Replacements in a minibinder against an antitoxin toxin-binding domain

The target was a Micrococcales protein containing an antitoxin Xre/MbcA/ParS-like toxin-binding domain. Its site combined a tryptophan-rich helical surface, several acidic patches and a stretch of loop with accessible backbone.

Target sequence: MTGMNHWAYIIGPCYTRASLARALGWAENEVSEAASSLRVLELLTDDDVLLYPAFQVRDGRLVEGLPQVLQVLNTGTRGRWTWAQWLNTRLDDEDGGELPSAIEQLAAGELEDVLLEARDDAWAWSS

The binder had 65 residues, arranged as two helices and a C-terminal tail.

Starting sequence: SQEEKDEAEVKELEEQIEIAKELVKKNKGDKGIVKLLRAIIHLLLGAIDEIIGRKAKENLFEIDQ

A model of the two together, with the target as the first chain:
């Protein structure tokens, strides 16, 4: 556990390709195809390990709306680790409370709100 | 060493994040500025994760489910 800083915990635990496939009831090649088409968030480490953040899976299924959000984030940055951070961070509100993370909002059915924030942030990142 | 360079870069990004958080407080009520500052905070957090997360095999829990 030494060497981790607090920011690294934001993404949280990850599946491998095989374990994500088992969690979703998919074949492994379905995971690969979904990742390449931005239907699933896939991260690559510098030693060539593929990771799939667990926060995108709820009740054995991908969180609804995830592909639409990933496509919007992609317009602002190609940094997939930045997408993972964006999805799973709870920022402070102006009064010191916490805002829900985007993934919590998606799980709550708030797709249009998340897309609006994604569009604004992607625009700001690209400007 | 690369580890020392990465640690220094992360520390600089953390300092920038704290500055941005203070600016959010100073600009309380200005929704446009607060929104932009939050986008910047996300980008800075993402930059840290691009450094540390790439090494995340050592830092993240694999789920065996």
């Amino acid at each position: 556990m030494t060497g981790m800083n607090h920011w690294a915990y934001i993404i949280g635990p990850c599946y491998t390709r095989a374990s994500l496939a088992r969690a979703l009831g998919w074949a492994e090649n379905e995971v690969s195809e979904a990742a390449s088409s931005l239907r699933v968030l896939e991260l690559l480490t510098d030693d060539d390990v593929l990771l799939y953040p667990a926060f995108q899976v709820r009740d054995g299924r991908l969180v609804e709306g995830l592909p639409q959000v990933l496509q919007v984030l992609n317009t602002g940055t190609r940094g997939r680790w930045t997408w993972a951070q964006w999805l799973n961070t709870r920022l402070d509100d102006e009064d010191g409370g916490e805002l829900p993370s985007a993934i919590e909002q998606l799980a709550a059915g708030e797709l249009e709100d998340v897309l609006l924030e994604a569009r604004d942030d992607a625009w700001a990142w690209s400007s | 060493s690369q580890e020392e360079k990465d640690e220094a870069e992360v520390k600089e990004l953390e300092e920038q994040i704290e500055i941005a958080k203070e600016l959010v407080k100073k600009n309380k009520g200005d929704k446009g500025i607060v929104k932009l500052l939050r986008a910047i905070i996300h980008l800075l957090l993402g930059a840290i994760d691009e450094i540390i997360g790439r090494k995340a095999k050592e830092n993240l829990f694999e789920i065996d489910q």

All structures and binding outcomes here were computed, and none was measured. Each mutant was built on the best design so far, the incumbent, and compared with it.

The first mutant was E14Y+K28R. In the binder's first helix, E14 lay against target W7, while K28, in the loop between the helices, touched target E94 and formed a salt bridge with D95. Predicted binding was unchanged, and the starting design remained the incumbent. Both new residues kept the old contacts, and binder R54 gained a salt bridge to target D46. Arginine preserved the positive charge facing this acidic loop, which probably made it an even exchange.

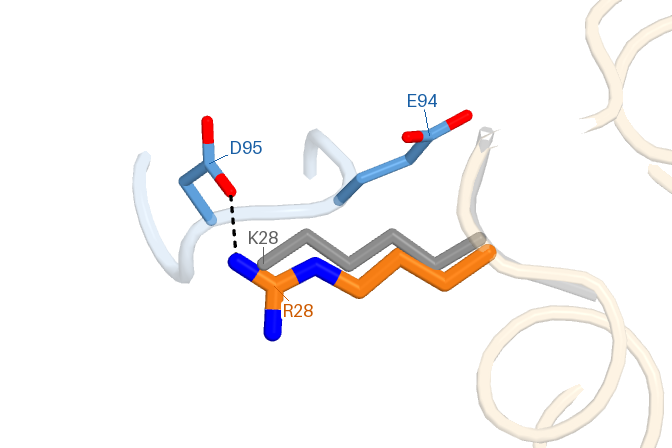
K28R is shown near target E94 and D95, with the old side chain gray, the new one orange and the target residues blue. Here and below, any dashes link polar atoms that lie close in one sampled model; the text counts only contacts that most of the models share.

Next came A39S+E62I. Binder A39, in the second helix, rested against target D121 and made a backbone hydrogen bond to W125; E62, in the tail, touched target T16. The pair was strongly favored by the calculation and became the incumbent. S39 hydrogen-bonded to D121, and I62 lay against target L51. Elsewhere in the tail, L60 reached target A8 and the D64 backbone bonded to target R22. Either the new hydroxyl or a tail better seated by hydrophobic contact could have been responsible, and this mutant alone could not separate them.

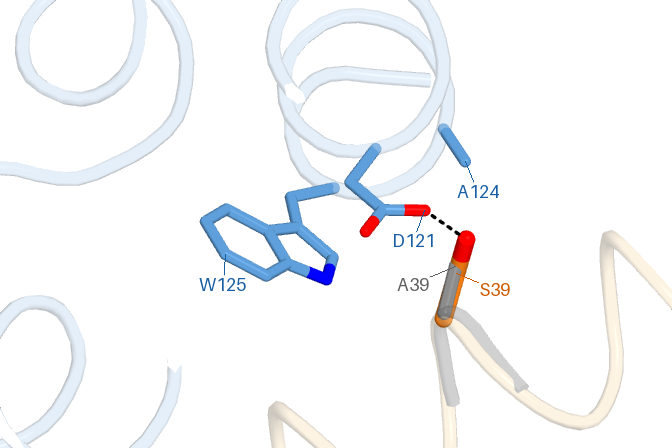
A39S is shown with target D121, A124 and W125.

In E3I+D49A, the binder's E3 had no steady partner on the target, whereas D49, in the second helix, sat against target W81 and Q85. This mutant came out ahead in the prediction, and both replacements were carried forward. I3 likewise found no partner. A49 kept the old neighbors and added target I10 and I11, while binder H42 gained a hydrogen bond to Q85. The likeliest explanation was the removal of a carboxylate from largely nonpolar surroundings, where shedding its water is costly, although D49A was never tested alone.

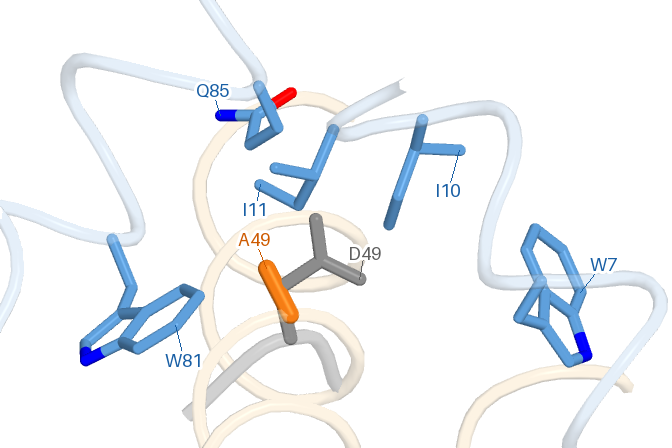
D49A is shown among target W7, I10, I11, W81 and Q85.

I17N altered a first-helix residue that only grazed target W7. The calculation showed no preference, so the incumbent stayed. The asparagine made no lasting target contact, suggesting that the isoleucine's glancing touch had contributed little.

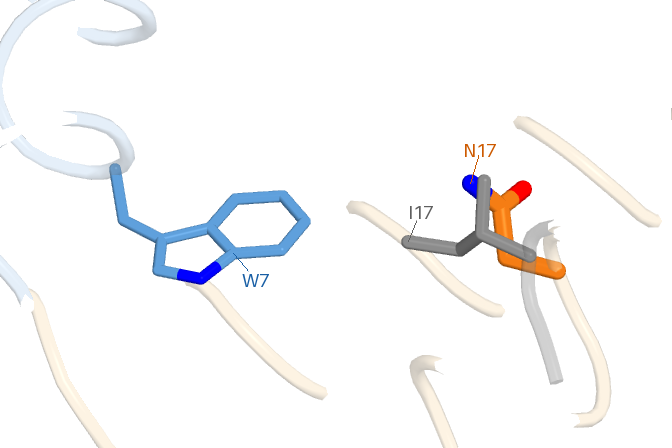
I17N is shown beside target W7.

R38D+I52W changed two residues of the second helix. R38 lay along target L91 and hydrogen-bonded to the backbone of D92, and I52 touched target W7. The mutant came out level with the incumbent and was not kept. D38 still touched L91 but lacked the backbone bond, and W52 stayed against W7. Binder E14 lost its contacts with W7 and H42 its hydrogen bond to target Q85, while E50 gained one to the backbone of target W81. Gains and losses may have offset each other, but the contacts did not clearly explain why a charge reversal was tolerated.

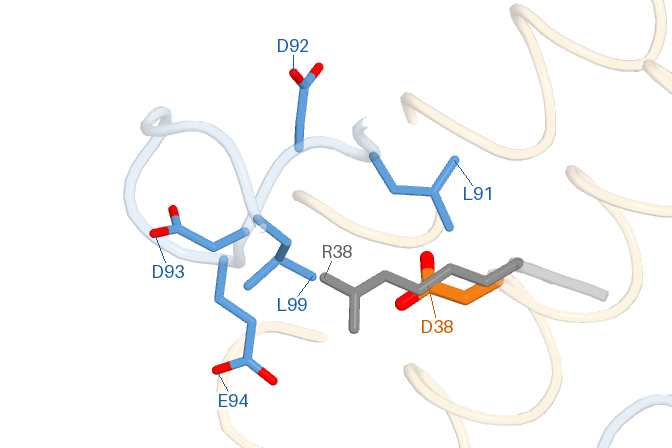
R38D is shown with target L91, D92, D93, E94 and L99.

In S39I+I63Y, the binder's serine had been hydrogen-bonded to target D121 and, through its backbone, to W125. I63, in the tail, had rested on target P13, C14 and Y15, with its backbone bonded to C14 and S19. Predicted binding was essentially unchanged, and neither replacement was retained. I39 only brushed target D120, D121 and A124. Y63 kept the backbone bonds, added one to target T16 and reached A54. A better-attached tail could have masked a loss at position 39.

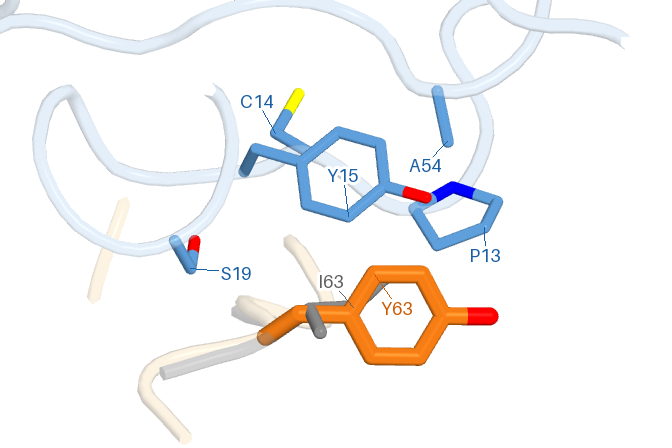
I63Y is shown with target P13, C14, Y15, S19 and A54.

R38Y+A49G replaced the arginine that met target L91 and the D92 backbone, together with the alanine nestled among target I10, I11, W81 and Q85. It was neither favored nor disfavored, leaving the incumbent in place. Y38 reproduced the arginine's contacts and added target L99, whereas G49 kept only faint contact with W81 and Q85. Binder H42 and L45 each lost an interaction with Q85, but gains elsewhere included a salt bridge from binder K57 to target D47. These may have compensated for the missing methyl group.

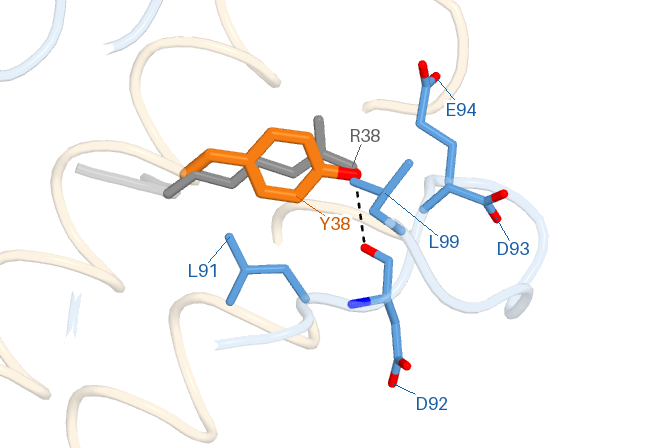
R38Y is shown alongside target L91, D92, D93, E94 and L99.

Both sites of E7I+I17V were in the first helix, where E7 touched target M4 and I17 skimmed target W7. The prediction hardly moved, and the pair was dropped. I7 was only marginally in contact with M4 and V17 had no steady partner, although binder V10 now met M4, and I3 and K55 met target M1. Such rearrangements around the target's N-terminus seemed to count for little.

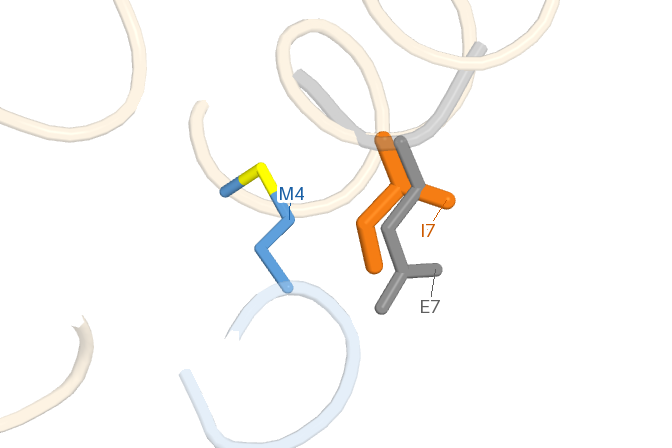
E7I is shown next to target M4.

I63V+D64P involved the tail, where I63 lay over target P13, C14 and Y15 with backbone bonds to C14 and S19, and the D64 backbone bonded to target R22. The calculation placed it about even with the incumbent, which stood. V63 kept the packing and the bond to C14, but the S19 bond disappeared and P64 made no steady contact. The bonds to S19 and R22 therefore appeared dispensable in this setting.

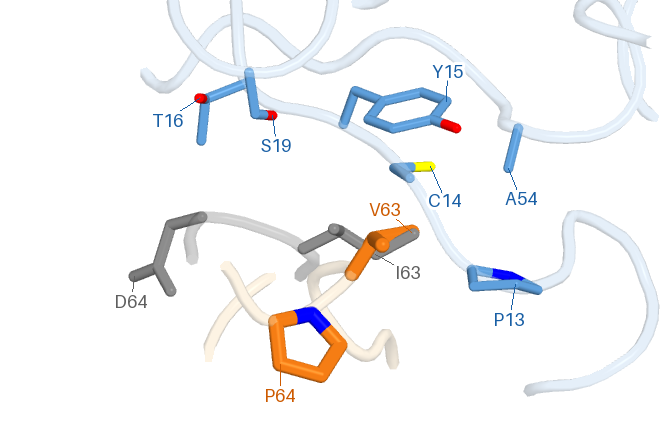
I63V+D64P is shown with target P13, C14, Y15, T16, S19 and A54.

K35R exchanged a second-helix lysine that lay against target D120 and formed a salt bridge with it. Predicted binding stayed about the same, and the lysine was kept. Arginine touched D120 without making the bridge, so a nearby positive side chain may have been enough.

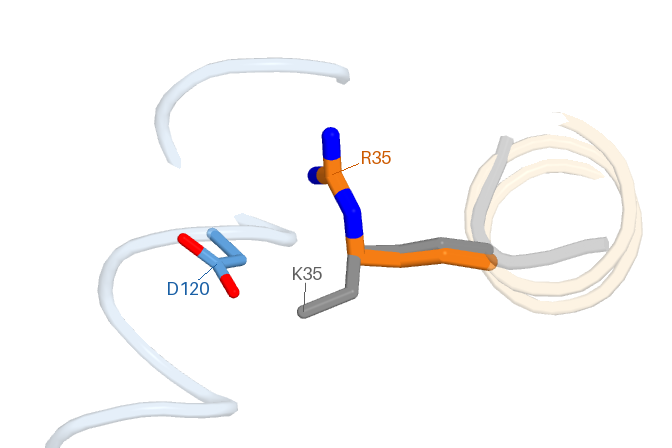
K35R is shown beside target D120.

I17V+F61N combined a replacement at the fringe of target W7 with one in the tail, where F61 leaned on target P13 and paired its backbone with that of C14. This mutant tied with the incumbent in the prediction and was set aside. V17 again had no steady contact, N61 kept both of the phenylalanine's interactions, and binder V10 picked up target M4. Position 61 probably worked mainly through its backbone, with little need for an aromatic ring.

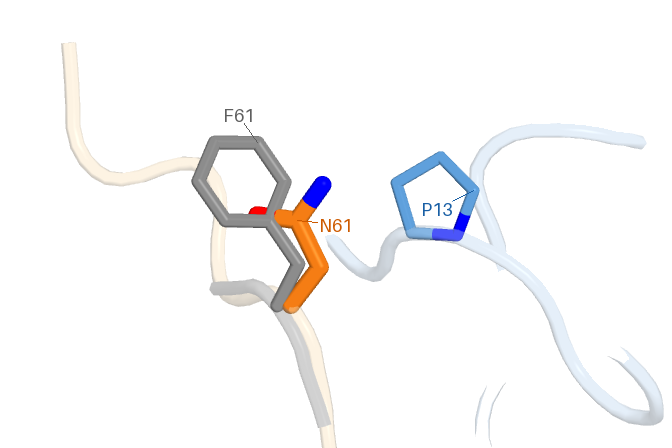
F61N is shown next to target P13.

G46N put a side chain on a second-helix glycine that lightly touched target W81, T82 and Q85. Predicted binding was reduced, and the glycine stayed. N46 pressed against T82 and hydrogen-bonded to it, and some contacts appeared along the binder's first helix. However, binder L43 parted from target W125, and L45 and I48 parted from target W7. The added bulk probably wedged the second helix away from the surface, trading hydrophobic packing for a hydrogen bond that could not repay it.

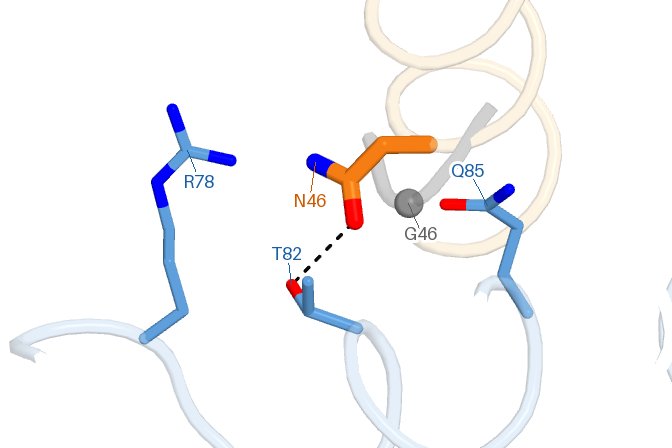
G46N is shown with target R78, T82 and Q85.

S39A restored the starting residue where the binder's serine hydrogen-bonded to target D121 and, by its backbone, to W125. Predicted binding improved, making this the new incumbent. Alanine kept the bond to W125 and simply rested against D121, so the hydroxyl may have cost more to desolvate than its bond returned. By implication, the large earlier gain from A39S+E62I probably came from E62I, although the background had since changed.

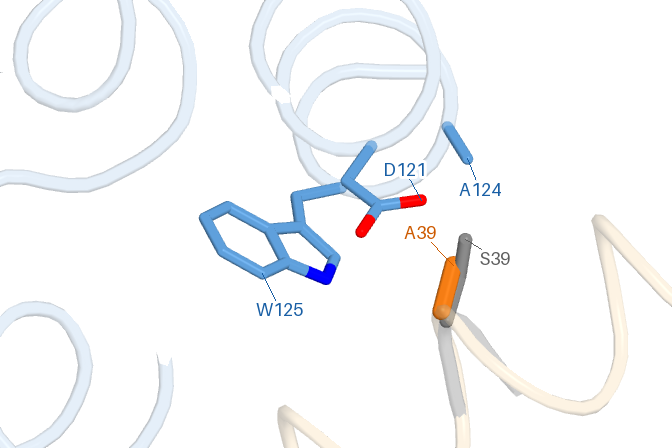
S39A is shown with target D121, A124 and W125.

K28R was then tried alone, at the loop lysine that touched target E94 and paired with the charge of D95. The calculation favored neither version, and the incumbent held. R28 kept the E94 contact but this time lacked the salt bridge, and the backbone of binder Q65 gained a bond to target R22. Since arginine had fared alike with and without it, the bridge to D95 was probably not decisive.

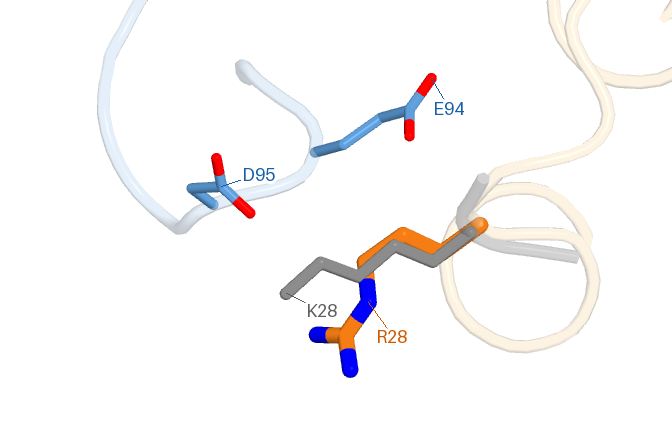
K28R is shown near target E94 and D95.

V34I enlarged a second-helix valine that abutted target E94. Predicted binding was unchanged, so the valine remained. Isoleucine made the same contact, and its extra carbon apparently found nothing further to bury.

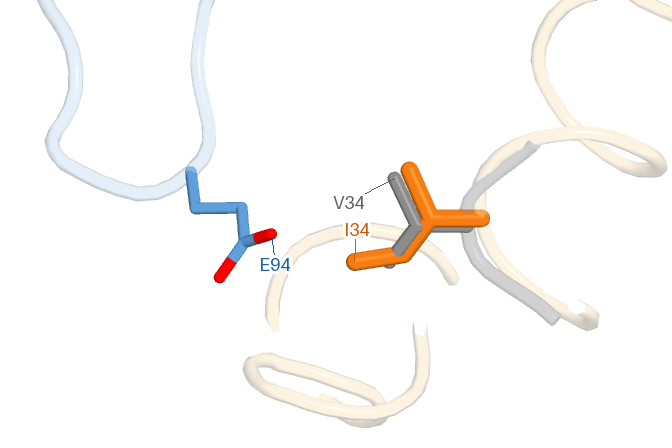
V34I is shown beside target E94.

K35T+A39V replaced the binder lysine salt-bridged to target D120 and the alanine that sat against target D121 with a backbone bond to W125. The mutant came out far behind in the prediction and was rejected. T35 had no steady contact, and V39 only skimmed target D121, A124 and W125, without the hydrogen bond. Binder A49 also lost target I10, though V10 gained target W7. A branched residue at position 39 may have prevented close approach, and both new residues suit helices less well than the old ones. Yet isoleucine there had been tolerated alongside I63Y, so valine alone could not be blamed; losing the lysine may have mattered as much.

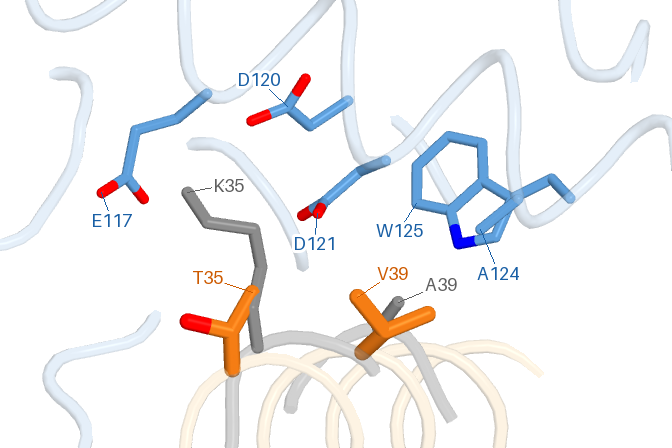
K35T+A39V is shown with target E117, D120, D121, A124 and W125.

The best design overall was the incumbent left by S39A. It differed from the start by E3I+D49A+E62I and was strongly favored over it by the calculation, with a confidently predicted interface.

Final sequence: SQIEKDEAEVKELEEQIEIAKELVKKNKGDKGIVKLLRAIIHLLLGAIAEIIGRKAKENLFIIDQ

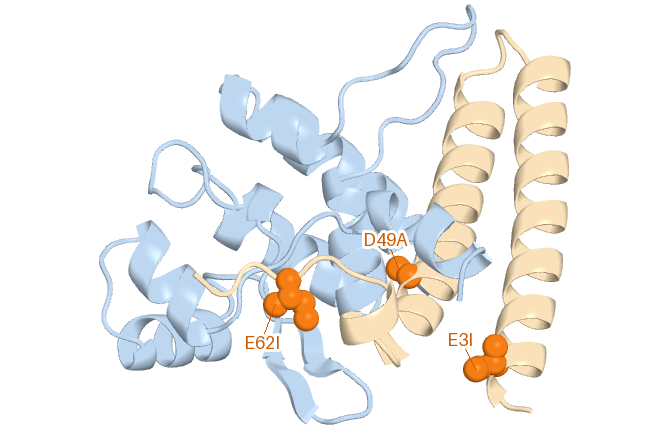
The whole final complex is shown with the target pale blue, the binder pale orange and the side chains that differ from the start as orange spheres.

Taken together, the predictions favored a binder whose second helix lay close against the target, with small residues facing it: alanine at 39 by target D121 and W125, glycine at 46 by target T82, and probably alanine over aspartate at 49 by target I10, I11 and W81. Around them, binder H42 met target Q85, W86, T89 and L91, L43 met target W125, and L45 and I48 covered target W7, although these binder positions were never varied. In the tail, the favored arrangement paired the backbone of residues 61 and 63 with target C14, accepting several side chains at each, and set a hydrophobic residue at 62 against target L51.

A long, positive side chain at binder position 35, facing target D120, looked worth keeping, whereas positions 17, 28, 34 and 38 accepted the replacements tried. The calculations argued against added bulk at 46, a hydroxyl at 39, a branched residue at 39 combined with loss of the charge at 35, and, less directly, carboxylates at 49 and 62.